Interviewer: What surface of the target does this antibody Fv cover?

Designer: A hydrophobic strand face, the C-terminal tail and some nearby arginines on a MoaD/ThiS family protein from Actinomycetota. All structures and binding outcomes here are computed predictions, not measurements.

Interviewer: The target sequence is: MITVRFFAAAADAAGTESLELDASGLESVGAVAEQLADRFGGELRRVIDRSSFLLNGERVETVHSIAPGDAIDVLPPFAGG

The starting design, numbered sequentially along each chain, is: VH: QVQLQESGAELVRPGASVKLSCKASGYTSTDYYINWVKQRPGQGLEWIGNIYLGDGETNYNQKFKDKATLTVDKSSNTAYIQLSSPTSEDSAVYYCTRLDSVTSYWGQGTTLTVSA VL: DIQLTQSPALMSASPGEKVTMTCSASSSVMFAYWYQQKPRSSPKPWIYLTSRLYSGVPARFSGSGSGTSYSLTISSMEAEDAATYYCQQGMESPLTFGGGTKLELK

Backbone model:
Amino acid sequence: MITVRFFAAAADAAGTESLELDASGLESVGAVAEQLADRFGGELRRVIDRSSFLLNGERVETVHSIAPGDAIDVLPPFAGG
Amino acid sequence: QVQLQESGAELVRPGASVKLSCKASGYTSTDYYINWVKQRPGQGLEWIGNIYLGDGETNYNQKFKDKATLTVDKSSNTAYIQLSSPTSEDSAVYYCTRLDSVTSYWGQGTTLTVSA
Amino acid sequence: DIQLTQSPALMSASPGEKVTMTCSASSSVMFAYWYQQKPRSSPKPWIYLTSRLYSGVPARFSGSGSGTSYSLTISSMEAEDAATYYCQQGMESPLTFGGGTKLELK
Repeated sequence: MITVRFFAAAADAAGTESLELDASGLESVGAVAEQLADRFGGELRRVIDRSSFLLNGERVETVHSIAPGDAIDVLPPFAGG
Repeated sequence: QVQLQESGAELVRPGASVKLSCKASGYTSTDYYINWVKQRPGQGLEWIGNIYLGDGETNYNQKFKDKATLTVDKSSNTAYIQLSSPTSEDSAVYYCTRLDSVTSYWGQGTTLTVSA
Repeated sequence: DIQLTQSPALMSASPGEKVTMTCSASSSVMFAYWYQQKPRSSPKPWIYLTSRLYSGVPARFSGSGSGTSYSLTISSMEAEDAATYYCQQGMESPLTFGGGTKLELK
């Protein structure tokens, strides 16, 4: 299980500020992001495609691996719109 | 290495059209926003707006909606700001910057002087 | 629009003194961002996500806060720290900056 937190426009698009995700079979931050985009549809996909990510509070690229108990923060761009 | 190179200082008369440029280098991607920030002499910083280099999507500070027009040339990785009907109140340093929640790169600034 | 009010507008400190300046938001923001600017130079990114230092920023700097109240602290003033510091929010469009705190060497 991993925790995903959504901020600002990402939270609006996801309809929640956080969720727990069964990430069995997902190997990277990017894989998690893609699954979330698939699950929540086009508006979250648009926002997530332009977002930055923290893994356990540290800035990471989407290729970064994940592990059980990890926390991912989805930080949208400043545009707000 | 990422660099934002802004165009050179401009001296214009009131009402003369002016267009400033910001060339991004050190990237092959266009998947980011270029922001424009105004700073009048001895004053603070005002956000004008931004533009997504990949598709030209714009967001404007409402204060500047009728003053500034943001455009991009994706093939040259260059963003532009055009200022309509400049007045002395438009005299400032204009910064282009790549900003998001974790990234901050700033150009060197372009000084615009509007004089009678 | 979210207004950011920085206090004090002007302050001075001797080498070795602890410096604290504040940034107050008109409504809750999630993170504060800080910039250092010296005369004739562009703003330099200093602190992001409230408390994280950009590369090259001396460890004597720290940031803290939440909600509507944020601060930048220098644990021990050095001559090179004399500059104007701006806070910024990115929670809502338009992006807004504080009016700045000018820090002078006493």

The first substitution is heavy Asp100Pro, in CDR-H3, where the aspartate grazes target Ser52, Pro77 and Phe78. Suppose I claim it binds better. Do you agree?

Designer: I disagree; predicted binding is far worse. No reliable bound arrangement emerges. Proline may distort the loop, though the aspartate itself may also matter.

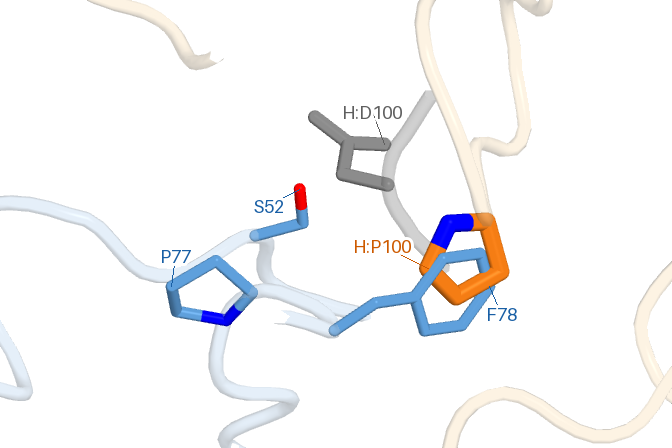
Heavy Asp100Pro is overlaid on the earlier pose, old side chain gray and new orange, with target Ser52, Pro77 and Phe78 blue. These views use one predicted model apiece and draw its polar contacts as dashes; the text counts only contacts that most of the models share.

Interviewer: Next come light Tyr33Gly and Arg52Lys. The tyrosine rests against target Phe78, and the arginine hydrogen-bonds to target Gly57's backbone. Does complementarity improve?

Designer: No, predicted binding is about unchanged. Glycine loses the Phe78 contact, while lysine forms a salt bridge with target Glu58. Heavy Ser101 now meets Phe78, though some other contacts disappear. Gains may offset losses, and the starting design stays.

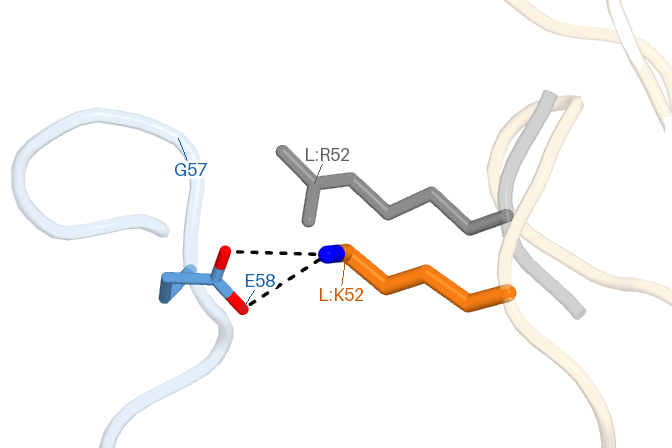
Light Arg52Lys is shown with target Gly57 and Glu58.

Interviewer: Heavy Asp100Val replaces that same lightly touching aspartate. Does this design hold on as well as before?

Designer: No, it is predicted to hold far less well, with no dependable placement. Since valine and proline both fare badly, I infer that aspartate supports the loop's shape. Its slight target contacts don't explain the loss.

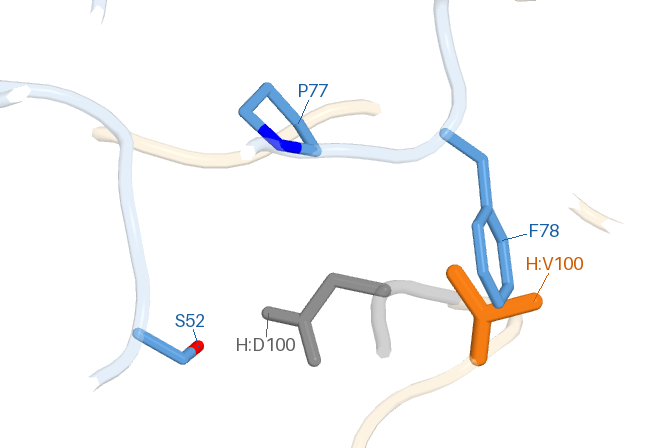
Heavy Asp100Val is overlaid on the earlier pose beside target Ser52, Pro77 and Phe78.

Interviewer: Next door, heavy Ser101 touches target Leu75 and hydrogen-bonds to the Pro76 backbone. Would you anticipate weaker binding from Ser101Ala?

Designer: No, better binding is predicted, and this becomes the working design. Alanine gives up the hydrogen bond but still meets Leu75. A small nonpolar group probably suits this greasy patch, being easier to bury than a hydroxyl.

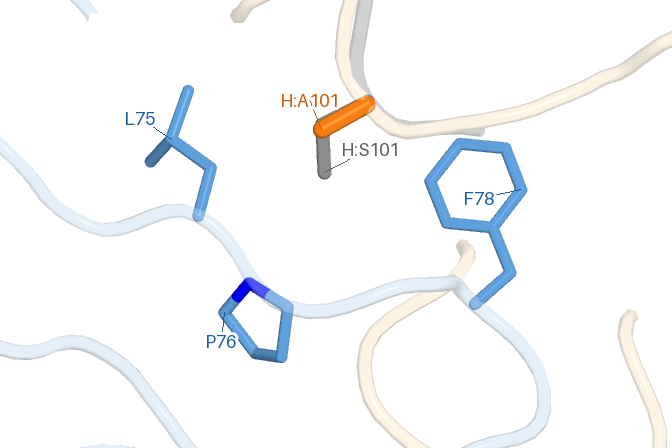
Heavy Ser101Ala appears with target Leu75, Pro76 and Phe78.

Interviewer: Light Met30 in CDR-L1 contacts target Phe7, and light Met91 in CDR-L3 contacts target Ala8. Tell me whether Met30Glu with Met91Phe affects binding.

Designer: It seems to: modelled binding improves, and both are carried forward. Glutamate keeps the Phe7 contact and hydrogen-bonds to Ala8's backbone, while phenylalanine lies against Ala8. The new bond, the rigid ring or both could be responsible.

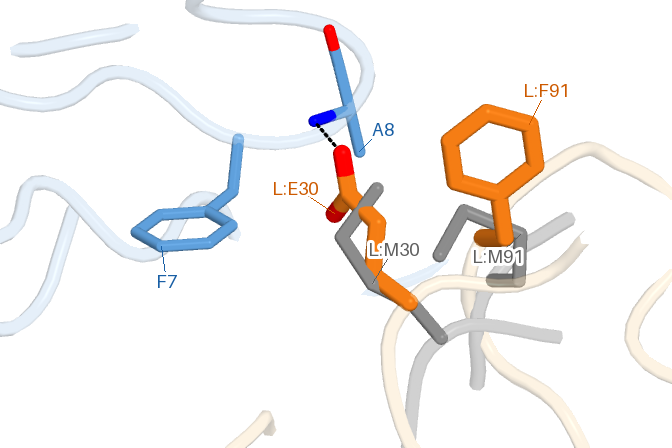
Light Met30Glu and Met91Phe are shown with target Phe7 and Ala8.

Interviewer: Would light Tyr33Lys, replacing the CDR-L1 ring beside target Phe78, help or hurt?

Designer: It is predicted to hurt greatly. Lysine still reaches Phe78 and CDR-L3 gains contacts, but light Leu49 leaves target Leu75. Glycine was tolerated here in a pair, so burying a charge seems a likelier problem than losing the ring.

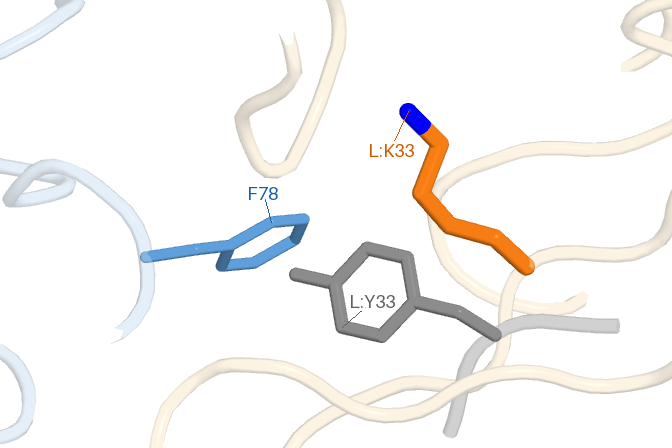
Light Tyr33Lys appears beside target Phe78.

Interviewer: Now heavy Asp100Tyr with light Tyr33Arg, both replacing neighbours of target Phe78. I claim this beats the working design. Agree or disagree?

Designer: Disagree; computed binding is far worse, and no convincing complex forms. Losing the aspartate and putting a positive charge near Phe78 could each contribute.

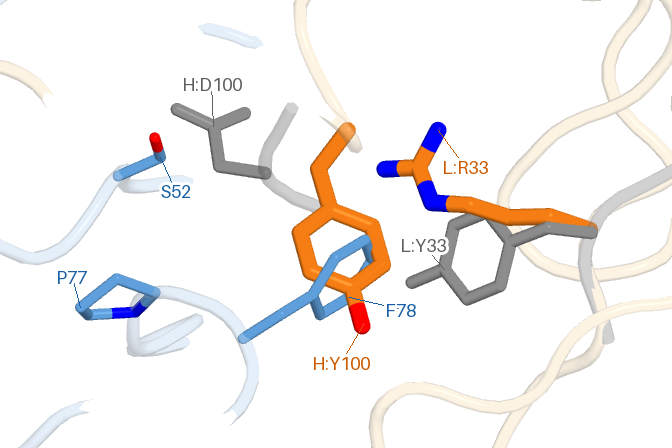
Heavy Asp100Tyr and light Tyr33Arg are overlaid on the earlier pose near target Ser52, Pro77 and Phe78.

Interviewer: Light Gln88 in CDR-L3 only brushes target Phe78. Does Gln88Glu improve the fit?

Designer: No, predicted binding worsens. Glutamate brushes Phe78 too, but heavy Ala101 loses its contact with that ring, while heavy Val102's backbone gains a hydrogen bond to target Arg59. The side chain's shape hardly changes, so charge near Phe78 is the likely cost.

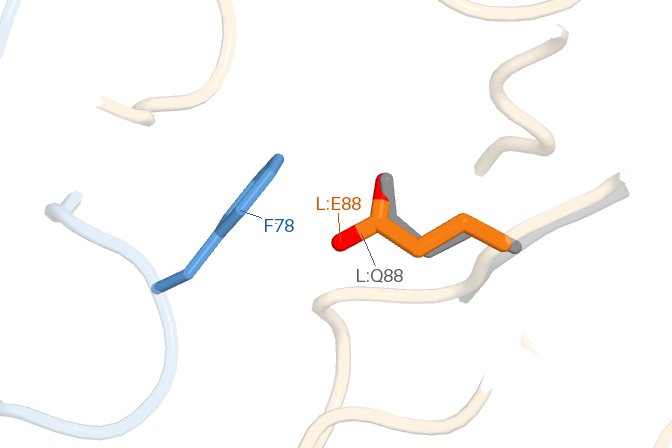
Light Gln88Glu is shown with target Phe78.

Interviewer: In CDR-H2, heavy Tyr52 leans on target Arg50, and heavy Asp55 forms a salt bridge with it. With Tyr52Glu and Asp55Ile, does the design hold on as well?

Designer: No, it is expected to hold less well. Glutamate takes over the salt bridge, isoleucine scarcely reaches Arg50, and heavy Tyr33 loses its hydrogen bond to it. Relocating the charge apparently cannot replace the original arrangement of rings and acids.

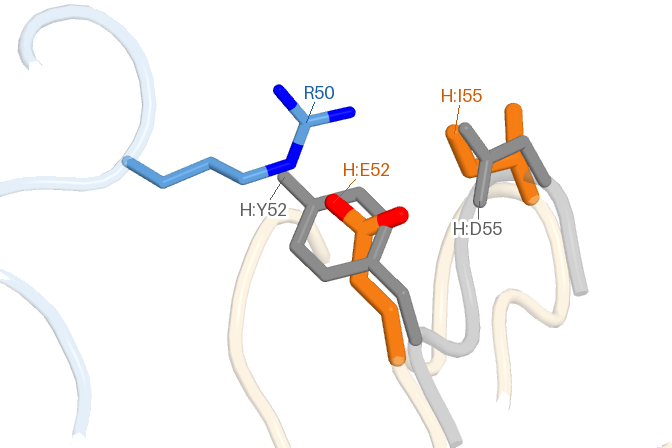
Heavy Tyr52Glu and Asp55Ile appear with target Arg50.

Interviewer: Heavy Tyr33Asp and Tyr52Asn replace both tyrosines around target Arg50, the first of which also contacts target Pro77. Would you anticipate weaker binding?

Designer: Yes, weaker binding is predicted. Heavy Asp33 and Asp31 gain salt bridges to Arg50, but heavy Glu57 loses its own, asparagine hardly makes contact, and the Pro77 contact goes. The rings probably supply packing that small polar groups cannot.

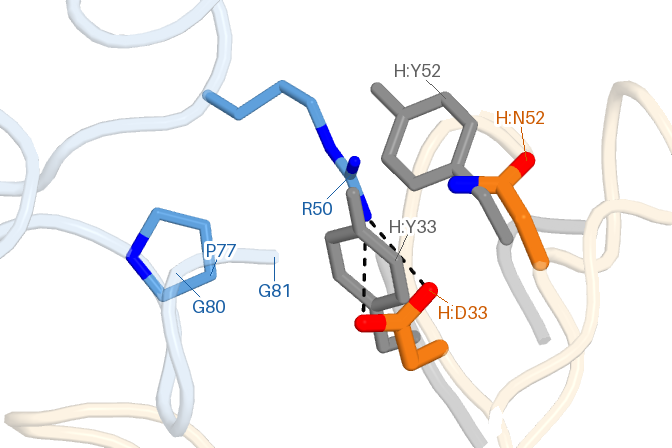
Heavy Tyr33Asp and Tyr52Asn are shown with target Arg50, Pro77, Gly80 and Gly81.

Interviewer: Light Leu49 sits against target Leu75, and light Gly90 skims target Phe78. Tell me whether Leu49Tyr with Gly90Leu affects binding.

Designer: It seems to: predicted binding weakens sharply, and the placement becomes uncertain. Both substitutions add bulk, so crowding is plausible, but I can't assign it to either.

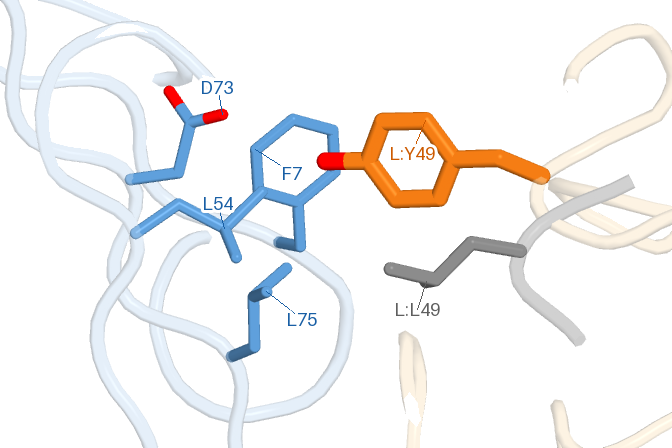
Light Leu49Tyr appears with target Phe7, Leu54, Asp73 and Leu75.

Interviewer: Heavy Tyr52 contacts target Arg50, and heavy Val102 contacts target Arg59. Would Tyr52Gln with Val102Asn help or hurt?

Designer: Hurt, and badly, by the prediction. There is no trustworthy complex to inspect. Arginine has a hydrocarbon stem and a flat head, which may suit tyrosine and valine better than these amides.

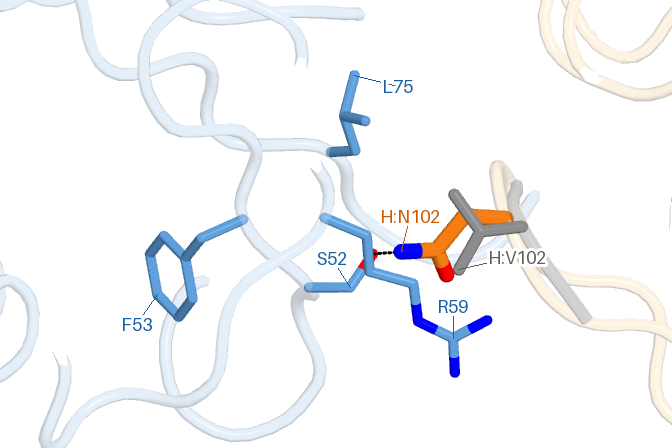
Heavy Val102Asn is shown with target Ser52, Phe53, Arg59 and Leu75.

Interviewer: Heavy Tyr52Lys and light Tyr33Lys replace rings touching target Arg50 and Phe78, respectively. Would you agree that this is a better binder?

Designer: I'd disagree; it is modelled as far worse. The binder shifts: heavy Lys52 finds no lasting partner, and heavy Tyr33 leaves target Arg50 and Pro77, although light Lys33 still meets Phe78. That light substitution was very costly alone, and repulsion between heavy Lys52 and Arg50 may add to it.

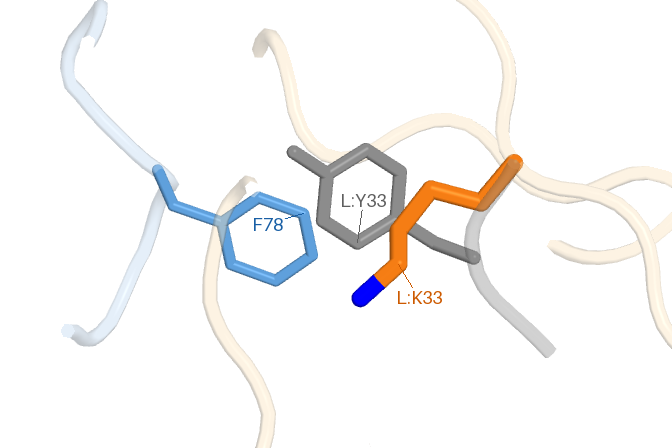
Light Tyr33Lys is shown beside target Phe78.

Interviewer: Heavy Ile34Met in CDR-H1 and light Glu92His in CDR-L3 change residues with no consistent target contact. Does complementarity improve?

Designer: Yes, predicted binding improves, and both join the working design. Neither new residue engages the target steadily. However, light Gly90 gains a backbone-to-backbone hydrogen bond with target Ala79, and light Phe91 reaches target Leu75 and Pro76. Heavy Ala101 loses target Phe78, and light Glu30 loses its bond to target Ala8. The benefit looks indirect, perhaps from loop positioning, and could come from either substitution.

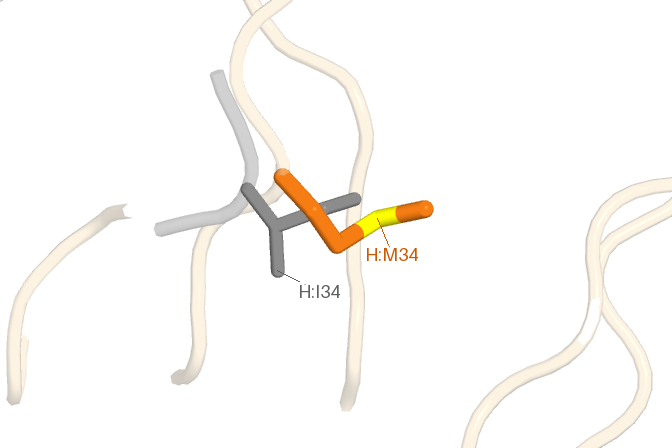
Heavy Ile34Met is shown with no target residue close enough to draw.

Interviewer: Light Arg52 in CDR-L2 hydrogen-bonds to target Gly57's backbone. With Arg52Lys alone, does the design still hold on as well?

Designer: Yes, about as well in the prediction, so arginine stays. Lysine keeps that bond and adds a salt bridge to target Glu58. Competition from water may leave the extra pairing worth little.

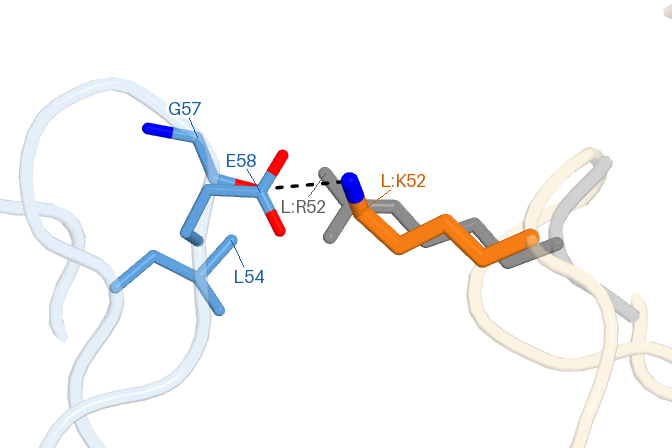
Light Arg52Lys appears with target Leu54, Gly57 and Glu58.

Interviewer: Light Leu95 in CDR-L3 nestles against target Phe78 and Ala79. Would you anticipate weaker binding from Leu95Ile?

Designer: No, comparable binding is expected. Isoleucine keeps both contacts, suggesting that either branched hydrocarbon fits. The working design retains leucine.

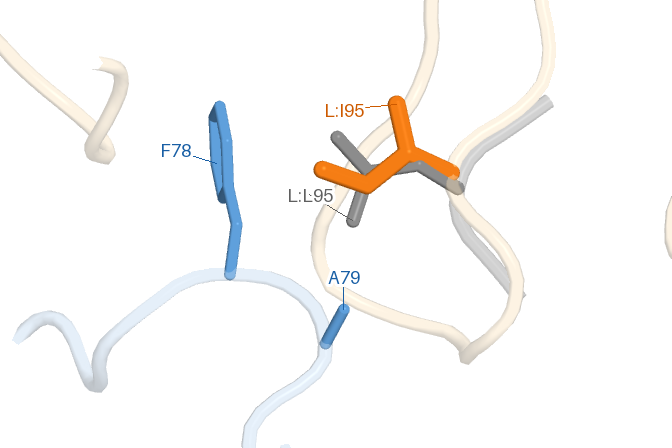
Light Leu95Ile is shown with target Phe78 and Ala79.

Interviewer: Which design comes out best overall?

Designer: The one carrying heavy Ile34Met and Ser101Ala with light Met30Glu, Met91Phe and Glu92His. It is predicted to bind far better than the start, with a confidently modelled interface.

Its sequence is: VH: QVQLQESGAELVRPGASVKLSCKASGYTSTDYYMNWVKQRPGQGLEWIGNIYLGDGETNYNQKFKDKATLTVDKSSNTAYIQLSSPTSEDSAVYYCTRLDAVTSYWGQGTTLTVSA VL: DIQLTQSPALMSASPGEKVTMTCSASSSVEFAYWYQQKPRSSPKPWIYLTSRLYSGVPARFSGSGSGTSYSLTISSMEAEDAATYYCQQGFHSPLTFGGGTKLELK

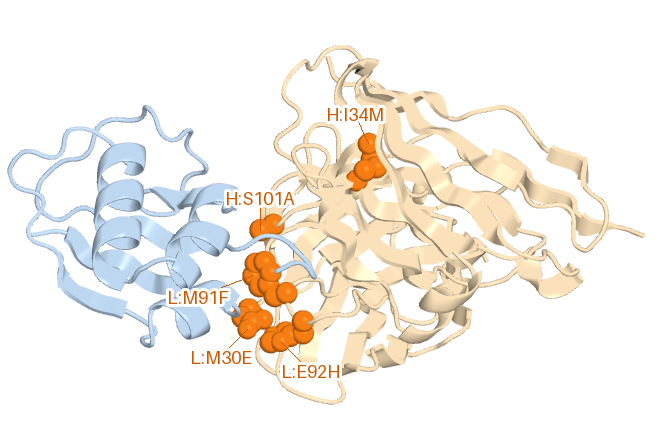
The whole final complex shows the target pale blue, the binder pale orange, and side chains differing from the start as orange spheres.

Interviewer: So what does this target want from a binder?

Designer: The predictions favor uncharged, largely hydrophobic cover from target Leu75 to Ala79. That means a small alanine at heavy 101, aliphatic chains at heavy 99 and light 49 and 95, and rings at light 31 and 91. Around target Arg50 they favor rings and acids together: heavy Tyr33, Tyr52, Asp55 and Glu57. They also favor keeping heavy Asp100, despite its slight contacts.

They disfavor charge near target Phe78, whether lysine at light 33 or glutamate at light 88. On the less certain evidence of paired substitutions, they also disfavor enlarging light 49 and 90 together, or trading those heavy tyrosines and heavy Val102 for polar side chains. An extra salt bridge is no guarantee of better predicted binding.